Side-chain swaps in an antibody Fv against aromatic alcohol reductase

The target is aromatic alcohol reductase from Pseudomonadota, possibly a single domain of it: MDNRKIDLSDMLVLGAGQLGMAVLRALAPRVRAANELLTVLVAPQMVNNPSEQDRANLAELKALGLEIMGFDLGADENALADLFKRYRTVVNCTGFVAVRGRN

The starting Fv, with its heavy chain (HC) and light chain (LC) each numbered sequentially: VH: QVQLQESGPGLVKPSETLSVTCTVSGGSNSYIEYQNGWIRQPPGKGLEWIGSIGQGGSTYYNPSLKSRVTISVDTSKNQFSLKLSSVTAADTAVYYCARGPGIITPGDDQSRLGYIEHWGQGTLVTVSS VL: DIQMTQSPSTLSASVGDSVTITCRASQSIGLYLAWYQQKPGKAPKLLIYKEKRLESGVPSRFSGSGSGTEFTLTISSLQPDDFATYYCQQEFSSPWTFGQGTKLEIK

Structure prediction before any mutation:
Amino acid sequence: MDNRKIDLSDMLVLGAGQLGMAVLRALAPRVRAANELLTVLVAPQMVNNPSEQDRANLAELKALGLEIMGFDLGADENALADLFKRYRTVVNCTGFVAVRGRN
Amino acid sequence: QVQLQESGPGLVKPSETLSVTCTVSGGSNSYIEYQNGWIRQPPGKGLEWIGSIGQGGSTYYNPSLKSRVTISVDTSKNQFSLKLSSVTAADTAVYYCARGPGIITPGDDQSRLGYIEHWGQGTLVTVSS
Amino acid sequence: DIQMTQSPSTLSASVGDSVTITCRASQSIGLYLAWYQQKPGKAPKLLIYKEKRLESGVPSRFSGSGSGTEFTLTISSLQPDDFATYYCQQEFSSPWTFGQGTKLEIK
């Protein structure tokens, strides 16, 4: 049995769709118990001009105790590389190349 | 690298409108939605947040300044501006423009300026007859 | 409004010392606290955000700790460049508020 502790510091989740929400529900209680902050990146319109459905989705994310930020998928590669340097673990739940954060 | 530069008149008469403009230069980073804002510091005193404006044009103002504040954007010039109406001597301060990520926390329903990554150098605005 | 109270207001120390500055929030702010350094005649500079994350380019002798309502900034092995005024800021709930500042002076 592998008892190695997963480091929950500096975690970033990309996307809050069906897969993203499943990941966030599993991680958020553990990250909070470890006195860490979990950040989720969502579509820009969700934070700038949310629809009624977006507000409902945001309310669920807030109930999990998350930090929520807007994310422009059109960002240049250097900006994305700098963002990922700030995080230990990045979990991509956007439906593009599905790479789960494995330490 | 993002740079912020304040400009505007350094002297304003009581009861008139204080106006400061911030010019944004450098930086092509757009992966995180940012917000721009204003913070002031009376000489020898602490910092007071004035308000912010997001990329979607939504504004948020410190209730203590109530309806005296207007923050606006001129995207064609990469500028955003502060107007503070009906000024008194108490409004004498160094005015800083600011930029940081837009965040939503469990404590509020709106995306607004979080921690401040970039500060202008500040400009002193004196309210005097 | 969430009030932020710093202590002490003034702190005297020597180069090489380790010092701690405390910031207290009037209600829980989770981990949503930032620290800024300001030197005379200059704009503030971000040191720490989200309670303990160091901003790029900030020396590792700066560290943050705390949660909820009580937070500390620790500066180990003080350098001459560290004598400045320090401000905390909550970023949890609007309006954003700052502590009144702690002036760190050379002894």

All structures and outcomes here are computed predictions, and none comes from an experiment.

The first trial makes HC Glu33→Tyr and HC Pro106→Tyr, and the modelled interaction gets weaker. HC Glu33, in CDR-H1, hydrogen-bonds to target Asn48 and pairs its backbone with target Gly70. Tyrosine gives up both bonds and simply rests against target Val47 and Asn48, which may explain the loss. In CDR-H3, HC Tyr106 meets target Gly65 much as proline does. The starting design remains the current lead.

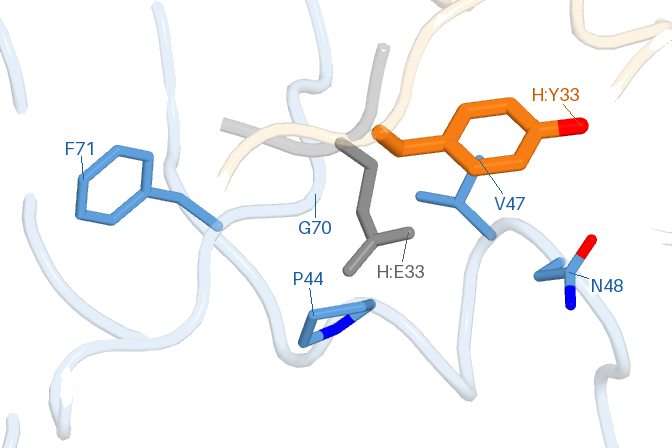
HC Glu33→Tyr beside target Pro44, Val47, Asn48 and Gly70, with the old side chain gray, the new one orange and the target blue. Throughout, dashed lines are the polar contacts of just the one model drawn; the description keeps to bonds found in a majority of the models.

With HC Pro106→Ile and LC Leu31→Phe, the modelled interaction becomes much weaker. LC Leu31, in CDR-L1, normally lies along the target loop of Asn35, Glu36 and Leu37. The variant cannot be placed reliably on the target, so there are no new contacts to interpret and neither swap can be singled out.

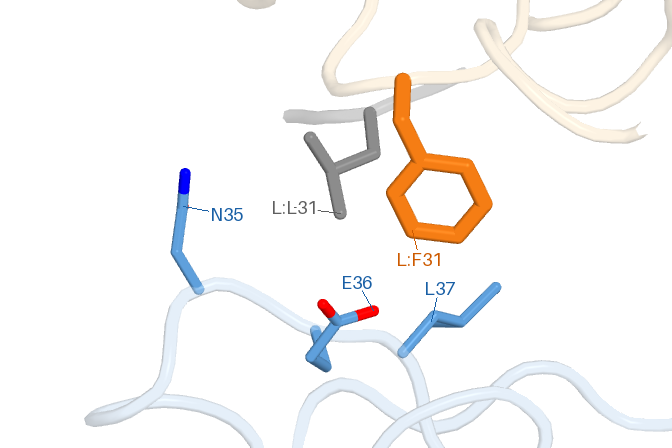
LC Leu31→Phe beside target Asn35, Glu36 and Leu37.

HC Asn29→Ile with LC Glu55→Asp leaves the modelled interaction about the same. HC Asn29 only grazes target Ala79, and isoleucine finds no lasting partner. In CDR-L2, aspartate is shorter than glutamate but still forms the salt bridge to target Arg86. Neither swap is kept.

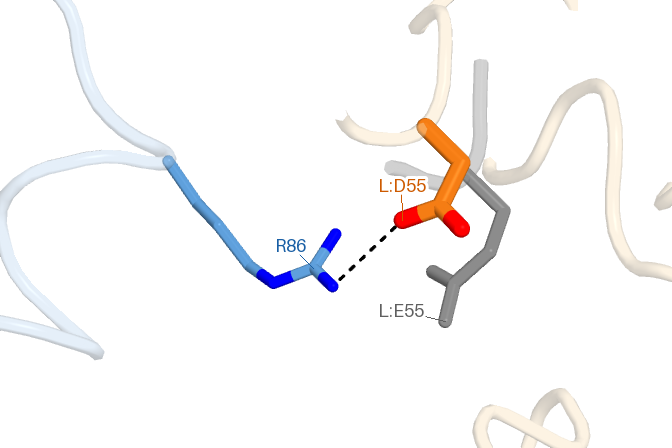
LC Glu55→Asp with target Arg86.

Two CDR-H3 swaps, HC Ile103→Phe and HC Thr105→Glu, weaken the modelled interaction sharply. In the current lead, HC Ile103 lies on the target strand at Glu67 and Met69, while HC Thr105 brushes target Lys62 and Leu66. The variant yields no trustworthy complex. The loop may have little room for larger side chains here, though that is a guess.

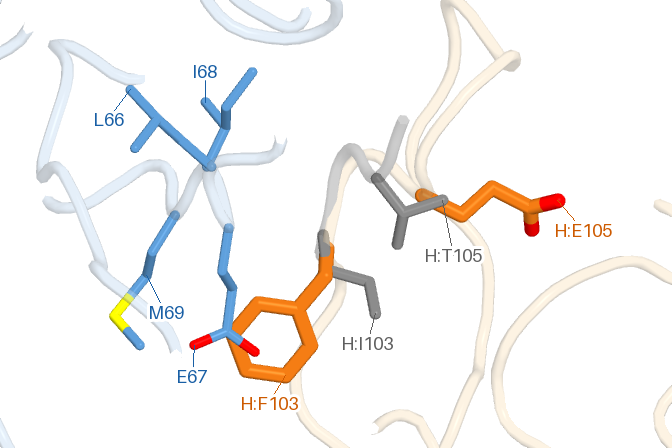
HC Ile103→Phe and HC Thr105→Glu near target Leu66, Glu67, Ile68 and Met69.

After HC Gly56→Leu and HC Thr105→Val, the modelled interaction is far weaker. The CDR-H2 leucine makes fuller contact with target Asn48 than glycine can, and valine still skims target Lys62. However, HC Ile103 loses target Met69 and LC Tyr32 loses target Glu67. Giving up glycine's backbone freedom or threonine's hydroxyl may reshape a loop and loosen the hold on that strand.

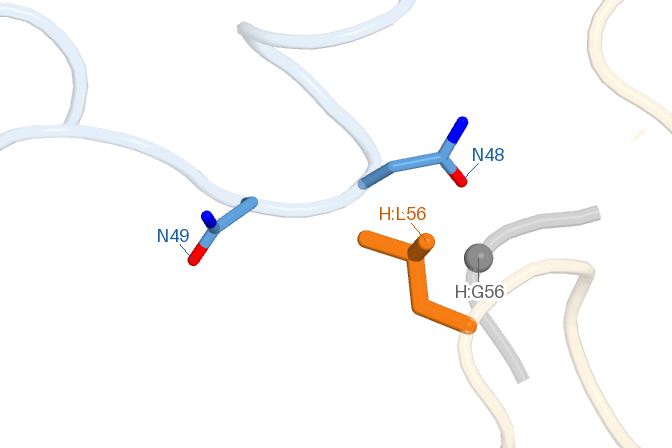
HC Gly56→Leu near target Asn48 and Asn49.

Pairing LC Leu31→His with LC Glu55→Ser makes no real difference to the modelled interaction. Histidine covers the same target loop and adds a hydrogen bond to the backbone of target Asn35, while LC Arg53 gains one to target Tyr87. Serine drops the salt bridge to target Arg86, and LC Tyr49 loses its bond to that arginine too. Gains and losses may cancel, and the current lead stands.

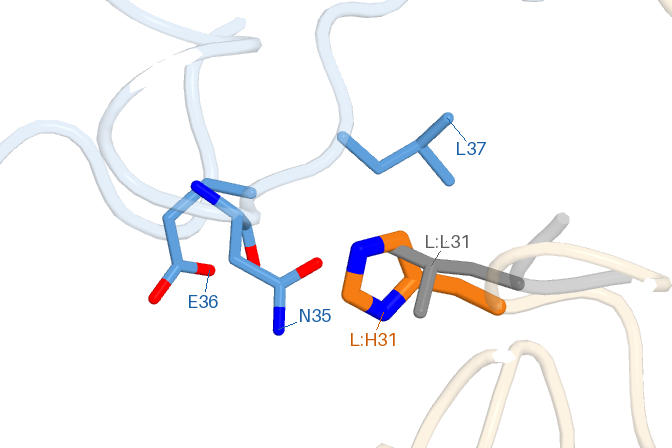
LC Leu31→His against target Asn35, Glu36 and Leu37.

HC Pro106→Gly together with HC Asp109→Ser gives a weaker modelled interaction. Glycine no longer sits on target Gly65, and serine cannot maintain the salt bridge to target Lys62. Every replacement of HC Pro106 so far has accompanied a decline, suggesting that its rigid ring helps shape CDR-H3, although it has never been changed alone.

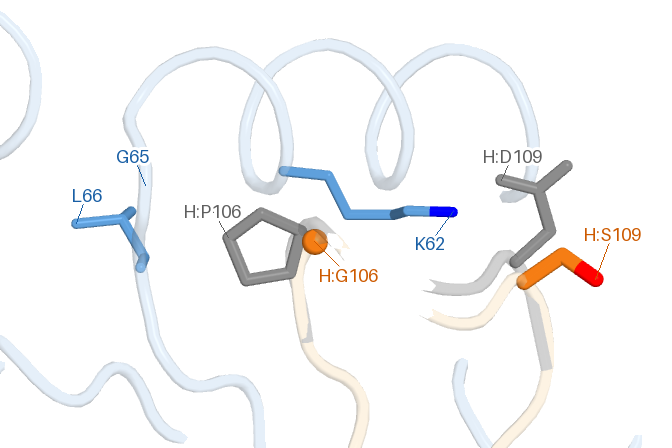
HC Pro106→Gly and HC Asp109→Ser near target Lys62, Gly65 and Leu66.

In CDR-H1, HC Tyr31→Asn and HC Ile32→Val leave the modelled interaction essentially unchanged. Asparagine retains target Ala75 but loses Ala79 and the backbone bond to Asp72. Valine keeps target Leu83 and trades Leu41 for Met69 and Phe71. This loop seems able to settle on the hydrophobic surface in more than one way. The swaps are not carried forward.

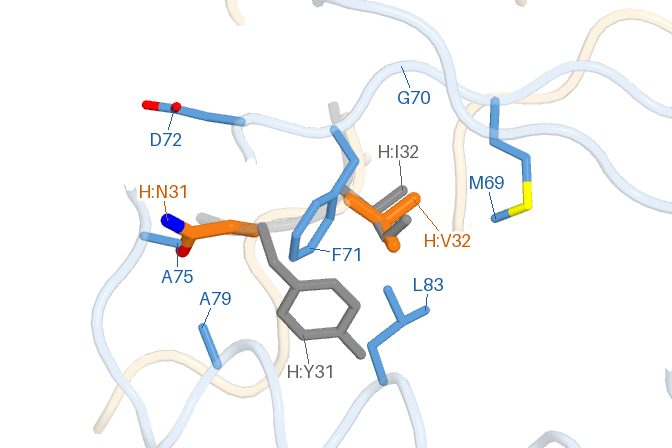
HC Tyr31→Asn and HC Ile32→Val near target Met69, Phe71, Asp72, Ala75, Ala79 and Leu83.

The next trial makes HC Gln55→Tyr and LC Tyr32→Phe, and the modelled interaction gets stronger. The CDR-H2 glutamine has no consistent partner, whereas tyrosine reaches target Asn48. LC Phe32 keeps the contacts with target Leu37 and Glu67, so the hydroxyl looks dispensable, and LC Lys52 gains a hydrogen bond to the backbone of target Asn35. Either swap could be responsible, and both enter the current lead.

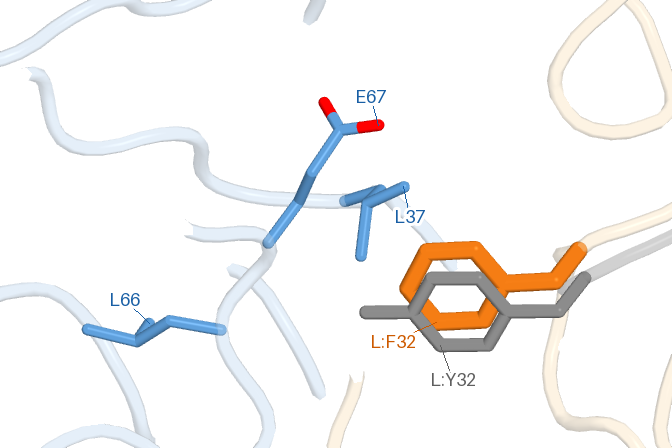
LC Tyr32→Phe beside target Leu37, Leu66 and Glu67.

HC Glu33→Leu with HC Ser111→Phe strengthens the modelled interaction. In the current lead, HC Glu33 now lies against target Phe71, an awkwardly greasy neighbour for a carboxylate. Leucine keeps that contact and extends to target Ala79 and Leu80. In CDR-H3, serine hardly reaches target Val47, while phenylalanine covers it along with Ile68, Met69 and Gly70. Both swaps plausibly bury more nonpolar surface, and both are kept.

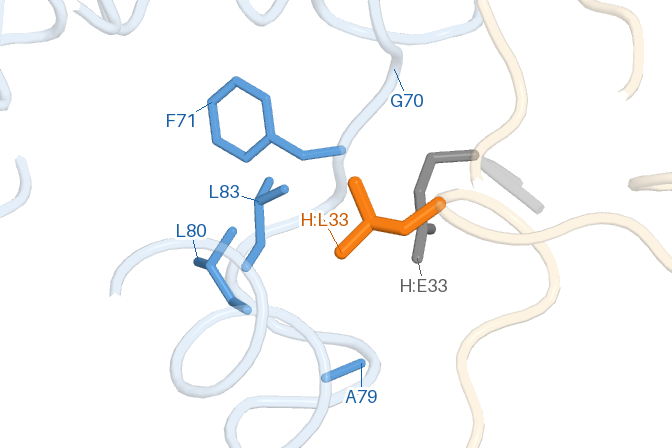
HC Glu33→Leu among target Gly70, Phe71, Ala79, Leu80 and Leu83.

With HC Tyr55→Leu and HC Pro101→Tyr, the modelled interaction grows stronger. HC Tyr55 has by now drifted to the edge of target Asn48, and leucine restores the contact. HC Pro101 only brushes target Met69, but tyrosine spans from that strand residue to Leu83 and Arg86 on a target helix. A broad ring suits both the hydrophobic side chains and the arginine, which may outweigh HC Phe111 withdrawing to target Val47 alone. This becomes the current lead.

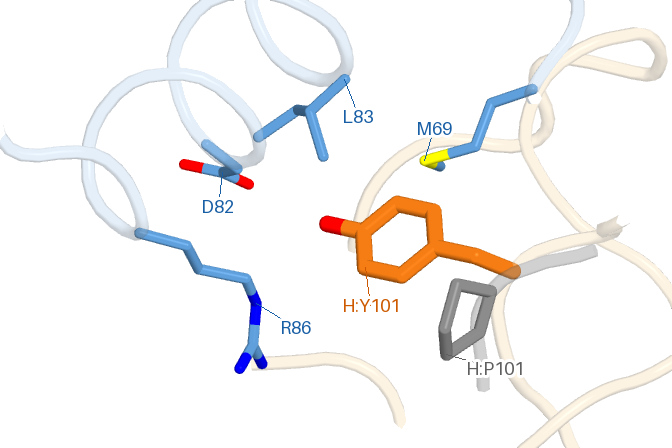
HC Pro101→Tyr with target Met69, Asp82, Leu83 and Arg86.

Combining HC Leu33→Tyr and HC Gly102→Val makes the modelled interaction weaker. Tyrosine keeps target Phe71 but turns from Ala79 and Leu80 toward Asp72 and Ala75, and HC Ser28 and HC Tyr34 also come off target Ala79. Valine gains a backbone hydrogen bond with target Gly70, apparently too little to offset CDR-H1 leaving that part of the helix.

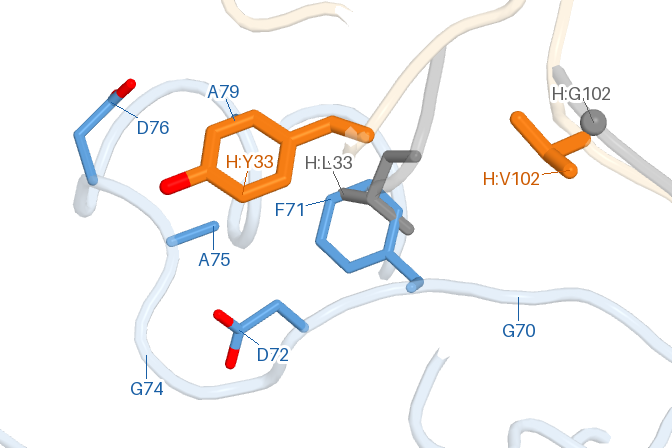
HC Leu33→Tyr and HC Gly102→Val near target Gly70, Phe71, Asp72, Ala75 and Ala79.

The modelled interaction is much weaker with HC Gly102→Arg and LC Tyr49→Gln. Arginine brings a bulky charge to the largely nonpolar surface of target Pro44, Ile68, Met69 and Gly70 and makes only glancing contact. The framework residue LC Tyr49 both lies against target Arg86 and hydrogen-bonds to it, and glutamine does neither. Either change could be costly.

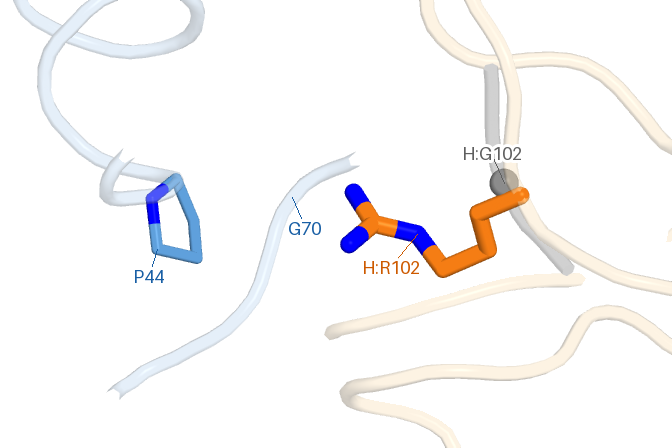
HC Gly102→Arg near target Pro44 and Gly70.

Swapping HC Ile32→Val and LC Arg53→Lys holds the modelled interaction roughly level. Valine touches the same target Pro44, Gly70 and Phe71 as isoleucine. In CDR-L2, lysine preserves the salt bridge to target Asp10 and exchanges a hydrogen bond to the backbone of target Leu37 for a salt bridge to Glu36. Side-chain class seems to matter more than exact length here, and the current lead is retained.

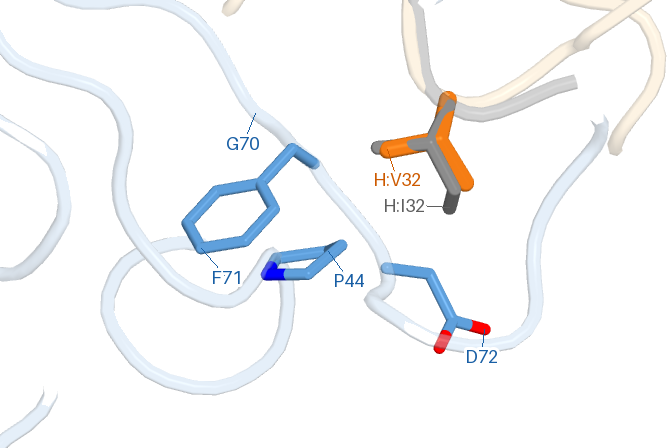
HC Ile32→Val beside target Pro44, Gly70, Phe71 and Asp72.

For HC Asp109→Ser and LC Tyr49→Trp, the modelled interaction hardly moves. Serine replaces the salt bridge to target Lys62 with a hydrogen bond, so this charge pair looks negotiable. Tryptophan loses tyrosine's hydrogen bond but still lies on target Arg86 and reaches Tyr87, while HC Tyr115 picks up a bond to the arginine. Neither swap is adopted.

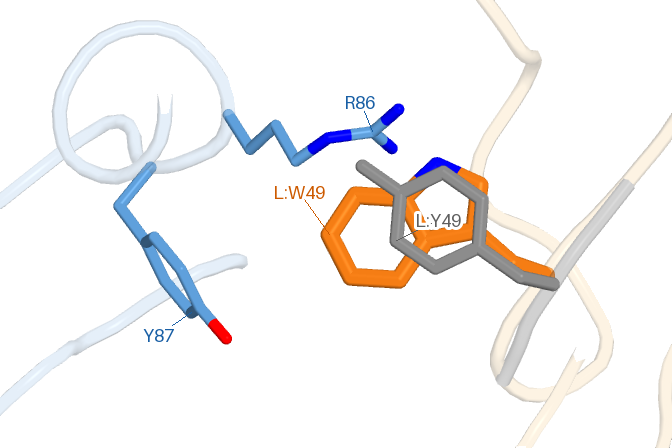
LC Tyr49→Trp against target Arg86 and Tyr87.

HC Leu33→Trp and HC Tyr101→Val produce a far weaker modelled interaction. Tryptophan keeps target Phe71 but shifts from Ala79 and Leu80 to Met69 and Leu83, and neighbouring CDR-H1 residues again lose target Ala79. Valine scarcely reaches target Met69 or Arg86. The large ring thus takes over some of the partners of HC Tyr101, apparently without making up for what either position gives up.

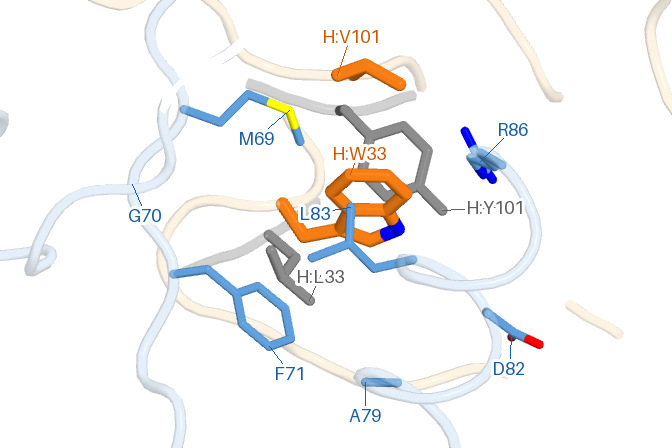
HC Leu33→Trp and HC Tyr101→Val among target Met69, Phe71, Ala79, Leu83 and Arg86.

With HC Tyr34→Arg and HC Tyr101→Ile, the modelled interaction weakens. HC Tyr34 rests on target Ala79, which offers a charge nothing, and arginine finds no stable partner. Isoleucine holds target Met69 but misses Leu83 and Arg86. As with valine, a shorter aliphatic side chain seems unable to bridge strand and helix.

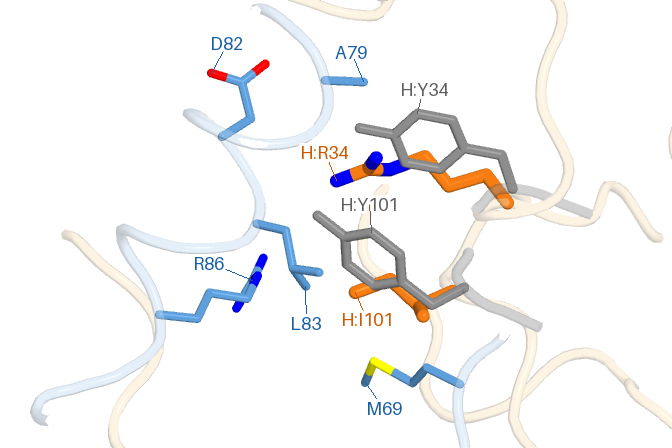
HC Tyr101→Ile and HC Tyr34→Arg near target Met69, Ala79, Leu83 and Arg86.

The best design overall carries HC Glu33→Leu, HC Gln55→Leu, HC Pro101→Tyr, HC Ser111→Phe and LC Tyr32→Phe. Its modelled interaction is much stronger than that of the start, and its interface is predicted with confidence.

Its sequence is: VH: QVQLQESGPGLVKPSETLSVTCTVSGGSNSYILYQNGWIRQPPGKGLEWIGSIGLGGSTYYNPSLKSRVTISVDTSKNQFSLKLSSVTAADTAVYYCARGYGIITPGDDQFRLGYIEHWGQGTLVTVSS VL: DIQMTQSPSTLSASVGDSVTITCRASQSIGLFLAWYQQKPGKAPKLLIYKEKRLESGVPSRFSGSGSGTEFTLTISSLQPDDFATYYCQQEFSSPWTFGQGTKLEIK

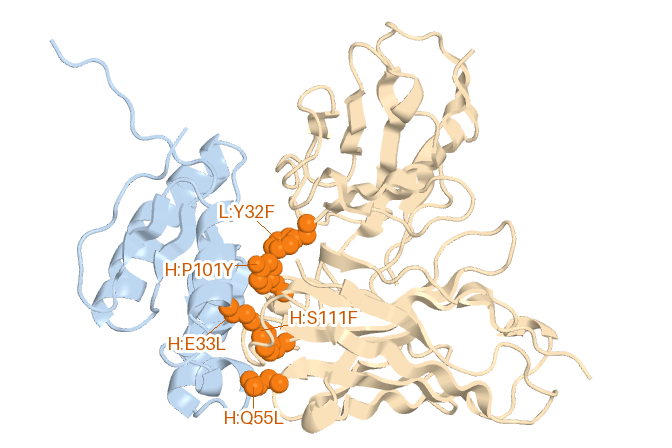
The whole final complex, with the target pale blue, the binder pale orange and the side chains that differ from the start as orange spheres.

Since the swaps all came in pairs, the preferences are inferred. The predictions favor hydrophobic coverage of the target strand from Glu67 to Phe71 and the helix bearing Ala79, Leu80 and Leu83. That means a branched aliphatic at HC 32, leucine at HC 33, and tyrosines at HC 34 and HC 101. HC Leu55 and HC Phe111 extend the coverage to target Asn48 and Val47, while HC Ile103 and HC Ile104 follow the strand, the latter pairing its backbone with target Ile68.

Around this core, the predictions favor complementary charge: a basic residue at LC 53 for target Asp10, LC Lys52 for target Glu36 and LC Lys50 for target Glu67. Target Arg86 is best met by an aromatic at LC 49, with HC Glu117 and LC Glu55 supplying salt bridges. The acids at LC 55 and HC 109 appear replaceable when other hydrogen bonds form.

The predictions argue against large aromatics at HC 33, short aliphatics at HC 101, and arginine at HC 34 or HC 102. They also favor leaving HC Gly56, HC Gly102, HC Thr105 and HC Pro106 alone, as these residues may shape the loops despite making little contact themselves.